# Substitutions in a minibinder against an Armillaria Fido domain

An arginine stands out at this site, paired with a lysine beside a stretch of hydrophobic helical surface. The target is a Fido domain-containing protein from Armillaria, and the binder was a 63-residue minibinder with two helices.

Target sequence: MSSMVTRLLTPTYATMLNTHLVRQSVIVKPNELKSALVRPSQIARYEPHRSERYLAASLAYGIVKNHPFMDGNKRTGFLLGHMYLRAQGFPGLVMRDEDVTRIVDLFVGVADGSVDLEELSEMLERHT

Starting binder: MDELFEDLEFFLEVYFEALRVALKFIKYDPDPSDEEKERLIKEAKEDYKAFKKLMKELRKRKG

The predicted pose of the binder on its target:
Amino acid sequence: MSSMVTRLLTPTYATMLNTHLVRQSVIVKPNELKSALVRPSQIARYEPHRSERYLAASLAYGIVKNHPFMDGNKRTGFLLGHMYLRAQGFPGLVMRDEDVTRIVDLFVGVADGSVDLEELSEMLERHT
Amino acid sequence: MDELFEDLEFFLEVYFEALRVALKFIKYDPDPSDEEKERLIKEAKEDYKAFKKLMKELRKRKG
């Protein structure tokens, strides 16, 4: 995991991203934010066979499910997961405009509980 | 401070590449109102202008 990715996965950088995307959002569950941000390193340690796209999916999933911010958790989780991949030279969560509506629907499903982590990861892997 | 400076430059480049995709995500997100979406787009344009200014300053300090 690169030095830049390690810094991206801190409460400081995650909060900065949320503030840029929402402007009036605040952290309401700081421990839940920390928990979500350690998911990639924990999975890499204990499940080393998992792909970076799975790790990105788990990061984004954690932000959405743990709901650490007052608002913008879907946007922030998406952006963190996308930047996590891009910062390492991989294709992001979405690279084509025609895929965006499906990705939004997946994240809405994560938020309402209809999409679990395995389903999110599988659907994200079907798209580059 | 050179390490922090380079990390910030790289972070901002990755961020602004990703911002375009994030704005499309917001376009289809059912949660924000139309007014909130318009505000976010306006603010993203302002952020892009500030980004270009910051990158000019960073290049001046390195060269």

All structures and binding effects here were computed, not measured at the bench.

## The surface around target Arg75

The first design put glutamine in place of Leu40, on binder helix 2, where leucine had grazed target Leu21 and Arg75. This was predicted to stabilize the complex, and it became the working design. Gln40 lay against target Val22 and hydrogen-bonded to Asp71 and Arg75, so an amide probably suited these charged neighbors better.

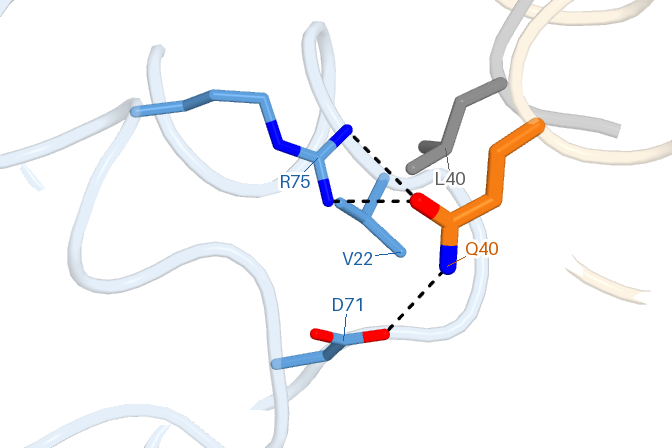
Glutamine (orange) in place of Leu40 (gray, overlaid on the new pose), with target Val22, Asp71 and Arg75 (blue). These views use one predicted model apiece and draw its polar contacts as dashes; the text follows the consensus of the predictions, so the two can differ.

Next came glycine in place of Ala18, proline in place of Arg20 and leucine in place of Phe25, all on helix 1. Ala18 had touched target Leu79 and His82, Arg20 had paired with Asp97, and Phe25 had contacted Arg75, Phe78, Val104 and Phe107. Predicted association seemed to hold, and the working design stayed. Pro20 met target Val100 and Leu25 reached Lys74, perhaps offsetting the lost salt bridge and aromatic contacts.

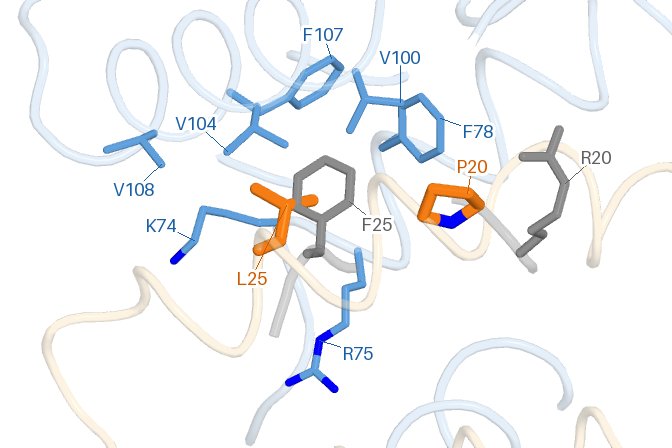
Leucine in place of Phe25 and proline in place of Arg20, with target Arg75, Phe78, Val100 and Val104.

## The charged rim and its neighbors

Another design had phenylalanine in place of Glu17, arginine in place of Asp29 and threonine in place of Glu43. The old residues had engaged target His82 and Arg86, Lys74, and Arg23, respectively. Relative to the working design, predicted binding deteriorated sharply, and the set was dropped. No reliable pose emerged. Stripping acids from beside basic target residues was a plausible cause.

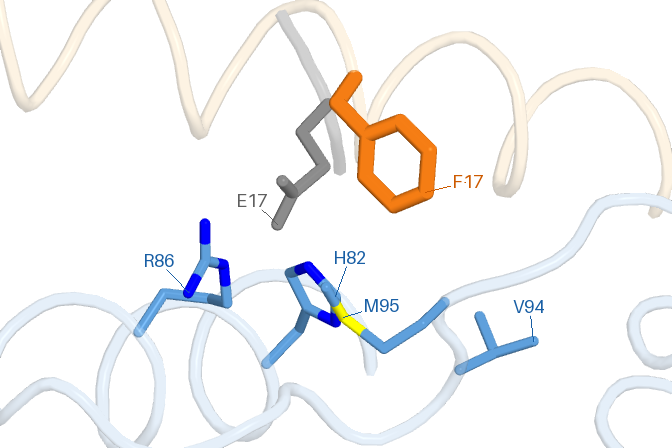
Phenylalanine in place of Glu17, with target His82 and Arg86.

Phenylalanine in place of Leu19 and of Tyr28 came with lysine in place of Asp47. Leu19 had brushed target Leu21 and Leu79, Tyr28 had rested on Val104, and Asp47 had paired with Arg23. The modelled complex was about as stable, and nothing was kept. The pose shifted, with Phe19 lacking a partner, Phe28 still on target Val104 and Lys47 against His20, possibly compensating for the lost ion pair.

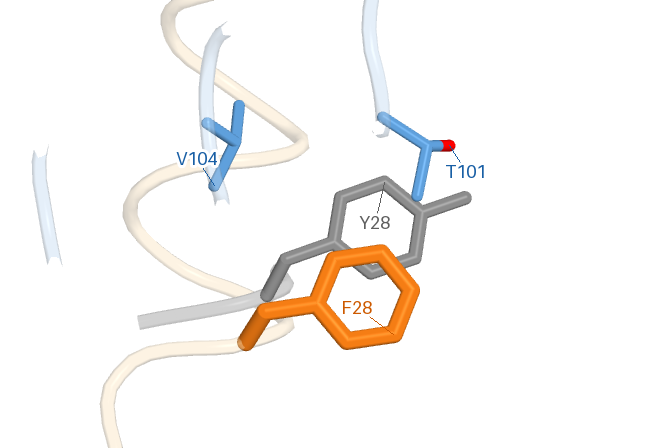
Phenylalanine in place of Tyr28, with target Thr101 and Val104.

Tyrosine in place of the lightly engaged Leu19 accompanied histidine in place of Asp29 and alanine in place of Glu46. Those acids had formed salt bridges with target Lys74 and Arg23. Predicted association seemed to deteriorate, so the design was discarded. His29 hydrogen-bonded to target Lys74, while Tyr19 and Ala46 found no lasting contact. Lost charge pairing may have been the cost.

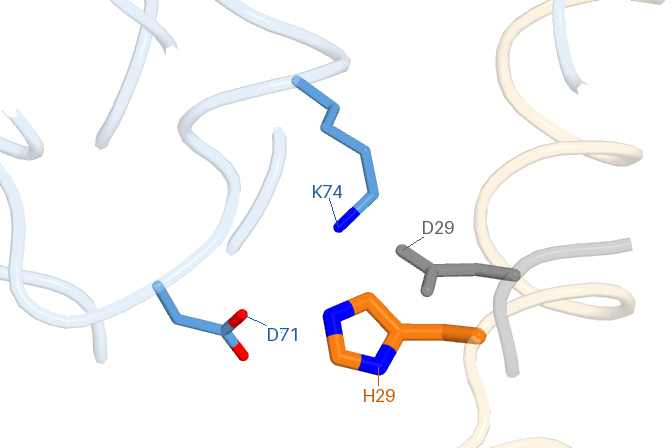
Histidine in place of Asp29, with target Asp71 and Lys74.

Glutamate in place of Arg39 changed a helix 2 residue that had only skimmed target Gln24. Predicted binding fell below that of the working design, and arginine stayed. Glu39 had no steady partner, and binder Glu17 lost its packing on target Arg86. These small changes did not clearly explain the decline.

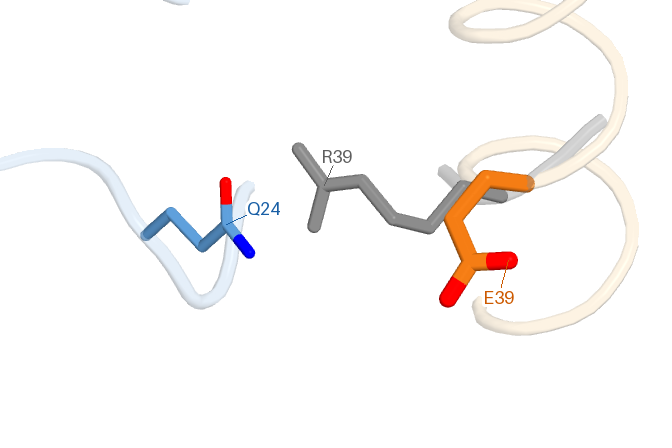
Glutamate in place of Arg39, with target Gln24.

## Helix 1 along the hydrophobic face

One design combined glutamate in place of Asp7, proline in place of Phe25 and arginine in place of Glu43. Asp7 had grazed target Met4 and Arg7, Phe25 had covered the patch around Phe78, and Glu43 had leaned on Arg23. The set was predicted to destabilize the complex severely and was rejected. No pose could be trusted. Proline may have distorted the helix, and Arg43 may have repelled target Arg23.

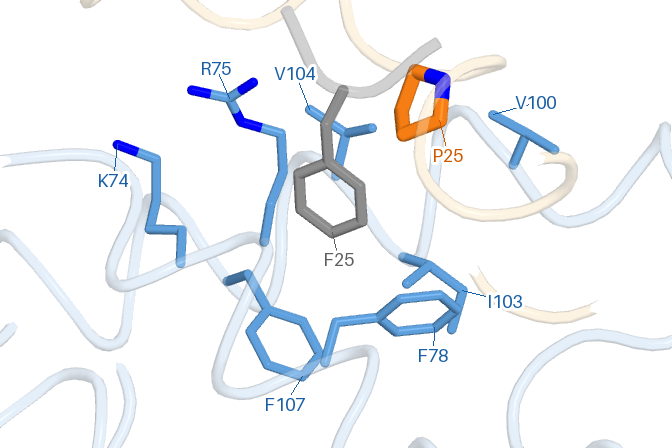
Proline in place of Phe25, with target Arg75, Phe78, Val104 and Phe107.

Tyrosine in place of Phe10 was tried with alanine in place of Val21 and isoleucine in place of Glu36. Phe10 had touched target Met4, Arg86 and Ala87, Val21 had touched Phe78 and Val100, and Glu36 had sat near the like-charged Asp71. Computed association seemed to hold, and none was adopted. Tyr10 hydrogen-bonded to the target Arg86 backbone, Ala21 kept only Phe78, and Ile36 had no partner. Reduced repulsion may have balanced reduced packing.

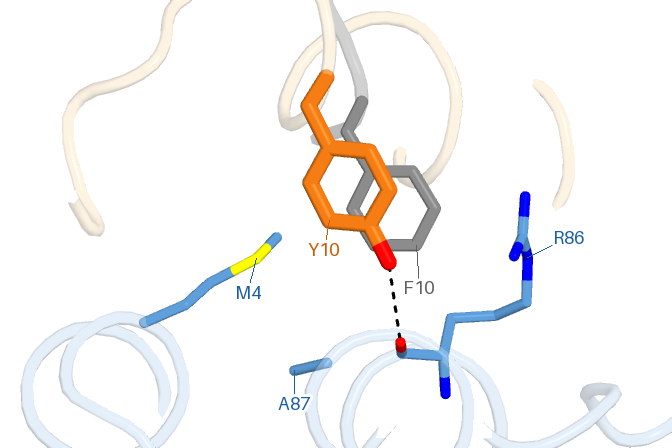
Tyrosine in place of Phe10, with target Met4, Arg86 and Ala87.

Proline in place of Arg20, the partner of target Asp97, returned with asparagine in place of Ala22, which had scarcely reached Leu21 and Arg75. Predicted binding improved on the working design, and both were carried forward. Pro20 made no steady contact, while Asn22 settled against target Arg75. That closer fit may have helped, though asparagine was never tested alone.

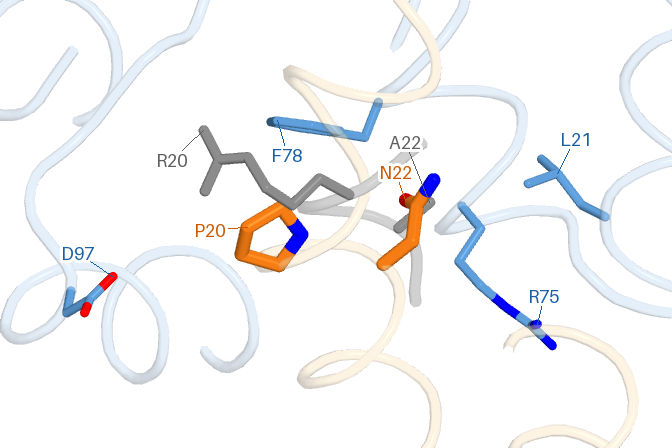
Asparagine in place of Ala22 and proline in place of Arg20, with target Arg75 and Asp97.

Then came methionine in place of Asp7, leucine in place of Lys24 and lysine in place of Tyr28. Asp7 had engaged target Met4, Arg7 and Tyr13, Lys24 had lain on Val100, and Tyr28 had brushed Thr101 and Val104. Modelled stability was essentially unchanged, so the working design stood. Met7 rested on target Arg7 and Tyr13, Leu24 spread over Val100, Thr101 and Val104, and Lys28 paired with Asp105. These gains perhaps just repaid the loss of Asp7's polar bonds.

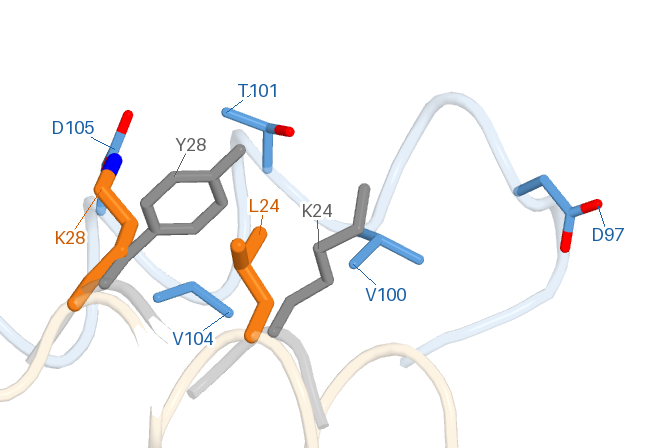
Leucine in place of Lys24 and lysine in place of Tyr28, with target Val100, Val104 and Asp105.

Leucine in place of Lys24, beside target Val100, was also combined with leucine in place of Pro32, a loop residue without a partner, and tyrosine in place of Phe51, which had contacted target His20. Predicted association seemed to improve, and all three were kept. Leu24 covered target Val100 and Val104, Leu32 grazed Asp71, and Tyr51 added a hydrogen bond to His20. Both the nonpolar cover and the hydroxyl could have contributed.

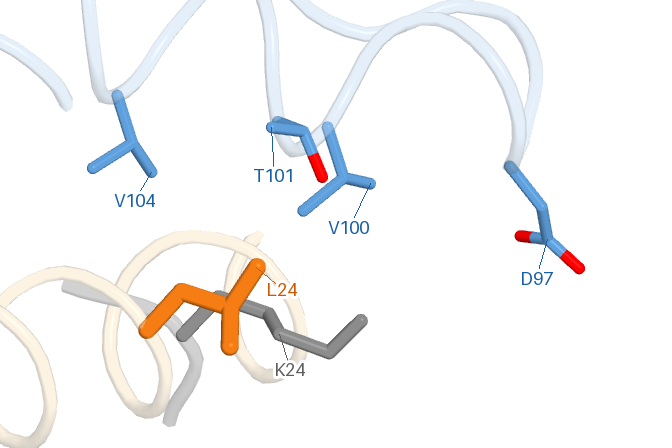
Leucine in place of Lys24, with target Val100 and Val104.

Glycine in place of Ala18 and leucine in place of Phe25 were revisited on this background. Ala18 had been touching target Phe78, and Phe25 had spanned Lys74, Arg75, Phe78, Val104 and Phe107. Predicted binding surpassed the working design, and the pair was retained. Gly18 made only glancing contacts and Leu25 gave up both target phenylalanines, but binder Val14 gained target Leu79, and Val21 gained Ile103 and Val104. Smaller side chains may have let the helix seat closer, although the same pair had brought no gain earlier, so context apparently mattered.

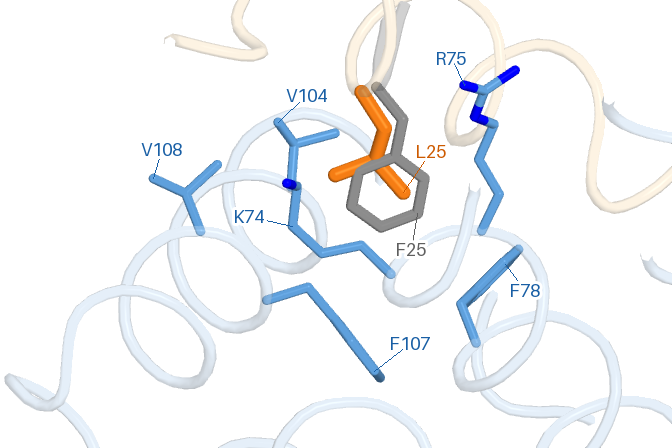
Leucine in place of Phe25, with target Lys74, Arg75, Phe78 and Val104.

Methionine in place of Val14 came with tryptophan in place of Ile26. Val14 had nestled among target Leu79, His82, Met83 and Arg86, and Ile26 had touched Arg75. The pair was predicted to destabilize the complex greatly and was abandoned. Met14 kept only target Met83 and Arg86, Trp26 stayed on Arg75, and binder Asp29 lost its salt bridge to Lys74. Extra bulk at either position may have spoiled the fit.

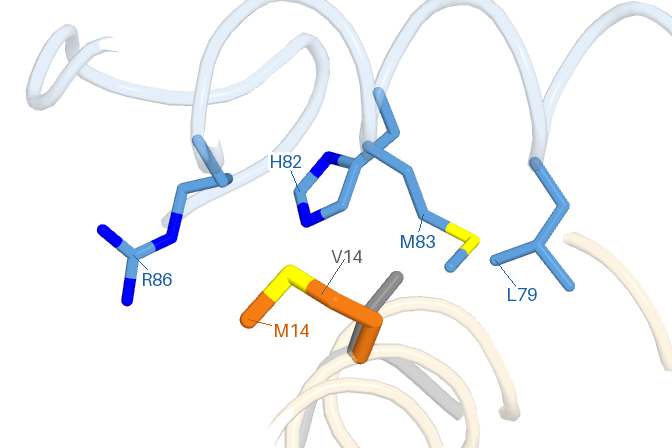
Methionine in place of Val14, with target Leu79, His82, Met83 and Arg86.

## The edges of the interface

Methionine in place of Asp7, the partner of target Arg7, reappeared with glycine in place of Asp34 and glutamate in place of Lys49, both lacking steady target contacts. Computed association seemed to hold, and they were set aside. Met7 lay against target Arg7, while binder Glu3 took up the salt bridge, probably compensating. Positions 34 and 49 remained unengaged.

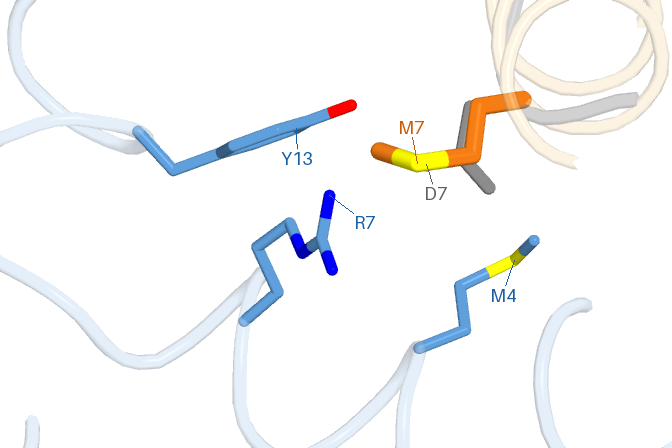
Methionine in place of Asp7, with target Met4, Arg7 and Tyr13.

Leucine in place of Phe10 altered a residue that had contacted target Met4, Met83, Arg86 and Ala87. Predicted binding stayed level with the working design, which was retained. Leu10 kept all but Met83, suggesting that the aromatic ring was dispensable.

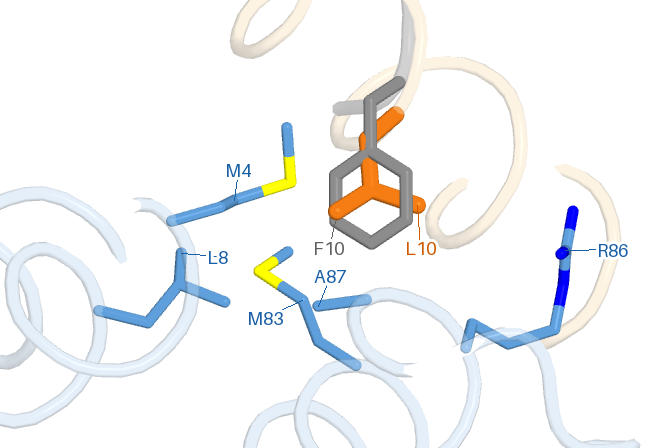
Leucine in place of Phe10, with target Met4, Met83, Arg86 and Ala87.

Lysine in place of Leu32 accompanied aspartate in place of Glu43. Leu32 had skimmed target Asp71 and Arg75, and Glu43 had rested on Arg23. The modelled complex was no more or less stable, so neither was kept. Asp43 formed a salt bridge with target Arg23. Lys32 paired with target Asp71 but approached Arg75, where repulsion may have cancelled the gains.

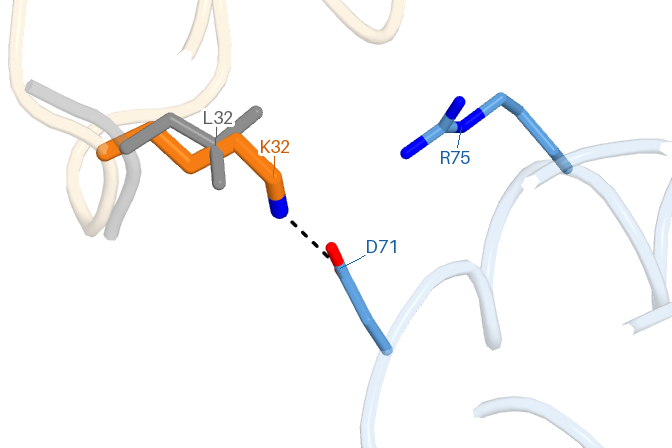
Lysine in place of Leu32, with target Asp71 and Arg75.

Isoleucine in place of Glu3 and serine in place of Asp47 were joined by leucine in place of Phe10. Glu3 had lacked a steady partner, Asp47 had paired with target Arg23, and Phe10 had occupied the patch around Met4 and Ala87. Predicted association seemed to improve, and all three were adopted. Ile3 reached target Met16 and His20, Leu10 remained on its patch, Ser47 brushed His20 and Arg23, and binder Glu6 paired with target Arg7. Since Leu10 alone had been neutral, the new packing at position 3 was a plausible contributor, though it was not isolated.

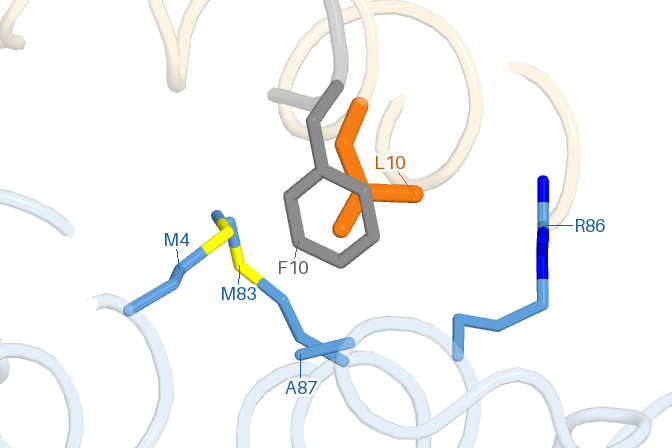
Leucine in place of Phe10, with target Met4, Arg86 and Ala87.

## What the target wanted

That design was the best overall, with a confidently modelled interface and far better predicted binding than the start.

Final binder: MDILFEDLELFLEVYFEGLPVNLLLIKYDPDLSDEEKERQIKEAKESYKAYKKLMKELRKRKG

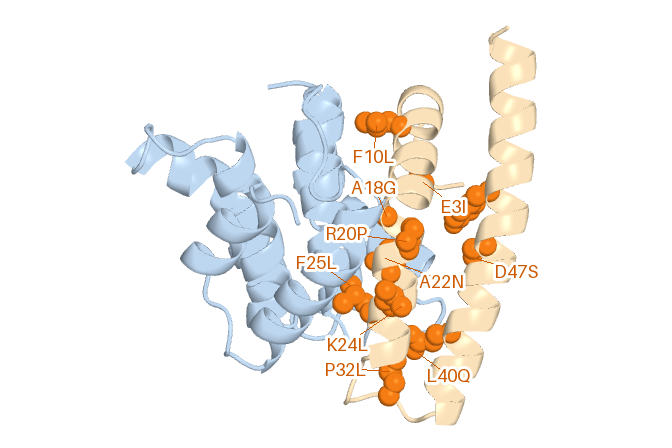
The final complex, with the target pale blue, the binder pale orange and side chains that differ from the start as orange spheres.

The predictions favored a hydrophobic face of mostly modest side chains. Binder Leu10, Phe11 and Val14 covered the target from Met4 to Met83 and Arg86, while Val21, Leu24 and Leu25 gathered around Val104, with glycine at binder position 18. Ile3 extended this face to target Met16 and His20.

Around it, they favored neutral polar groups and acids. Binder Gln40, the only substitution predicted to help on its own, bridged target Asp71 and Arg75, Asn22 lay on Arg75, and Tyr51 hydrogen-bonded to His20. Acids at binder positions 6 and 7 faced target Arg7, 13 and 17 faced Arg86, 29 faced Lys74, and 43 and 46 faced Arg23.

The predictions argued against glutamate at binder position 39. More tentatively, because these substitutions came in groups, they disfavored proline at 25, added bulk at 14 and 26, and removing the acids at 17, 29, 43 and 46.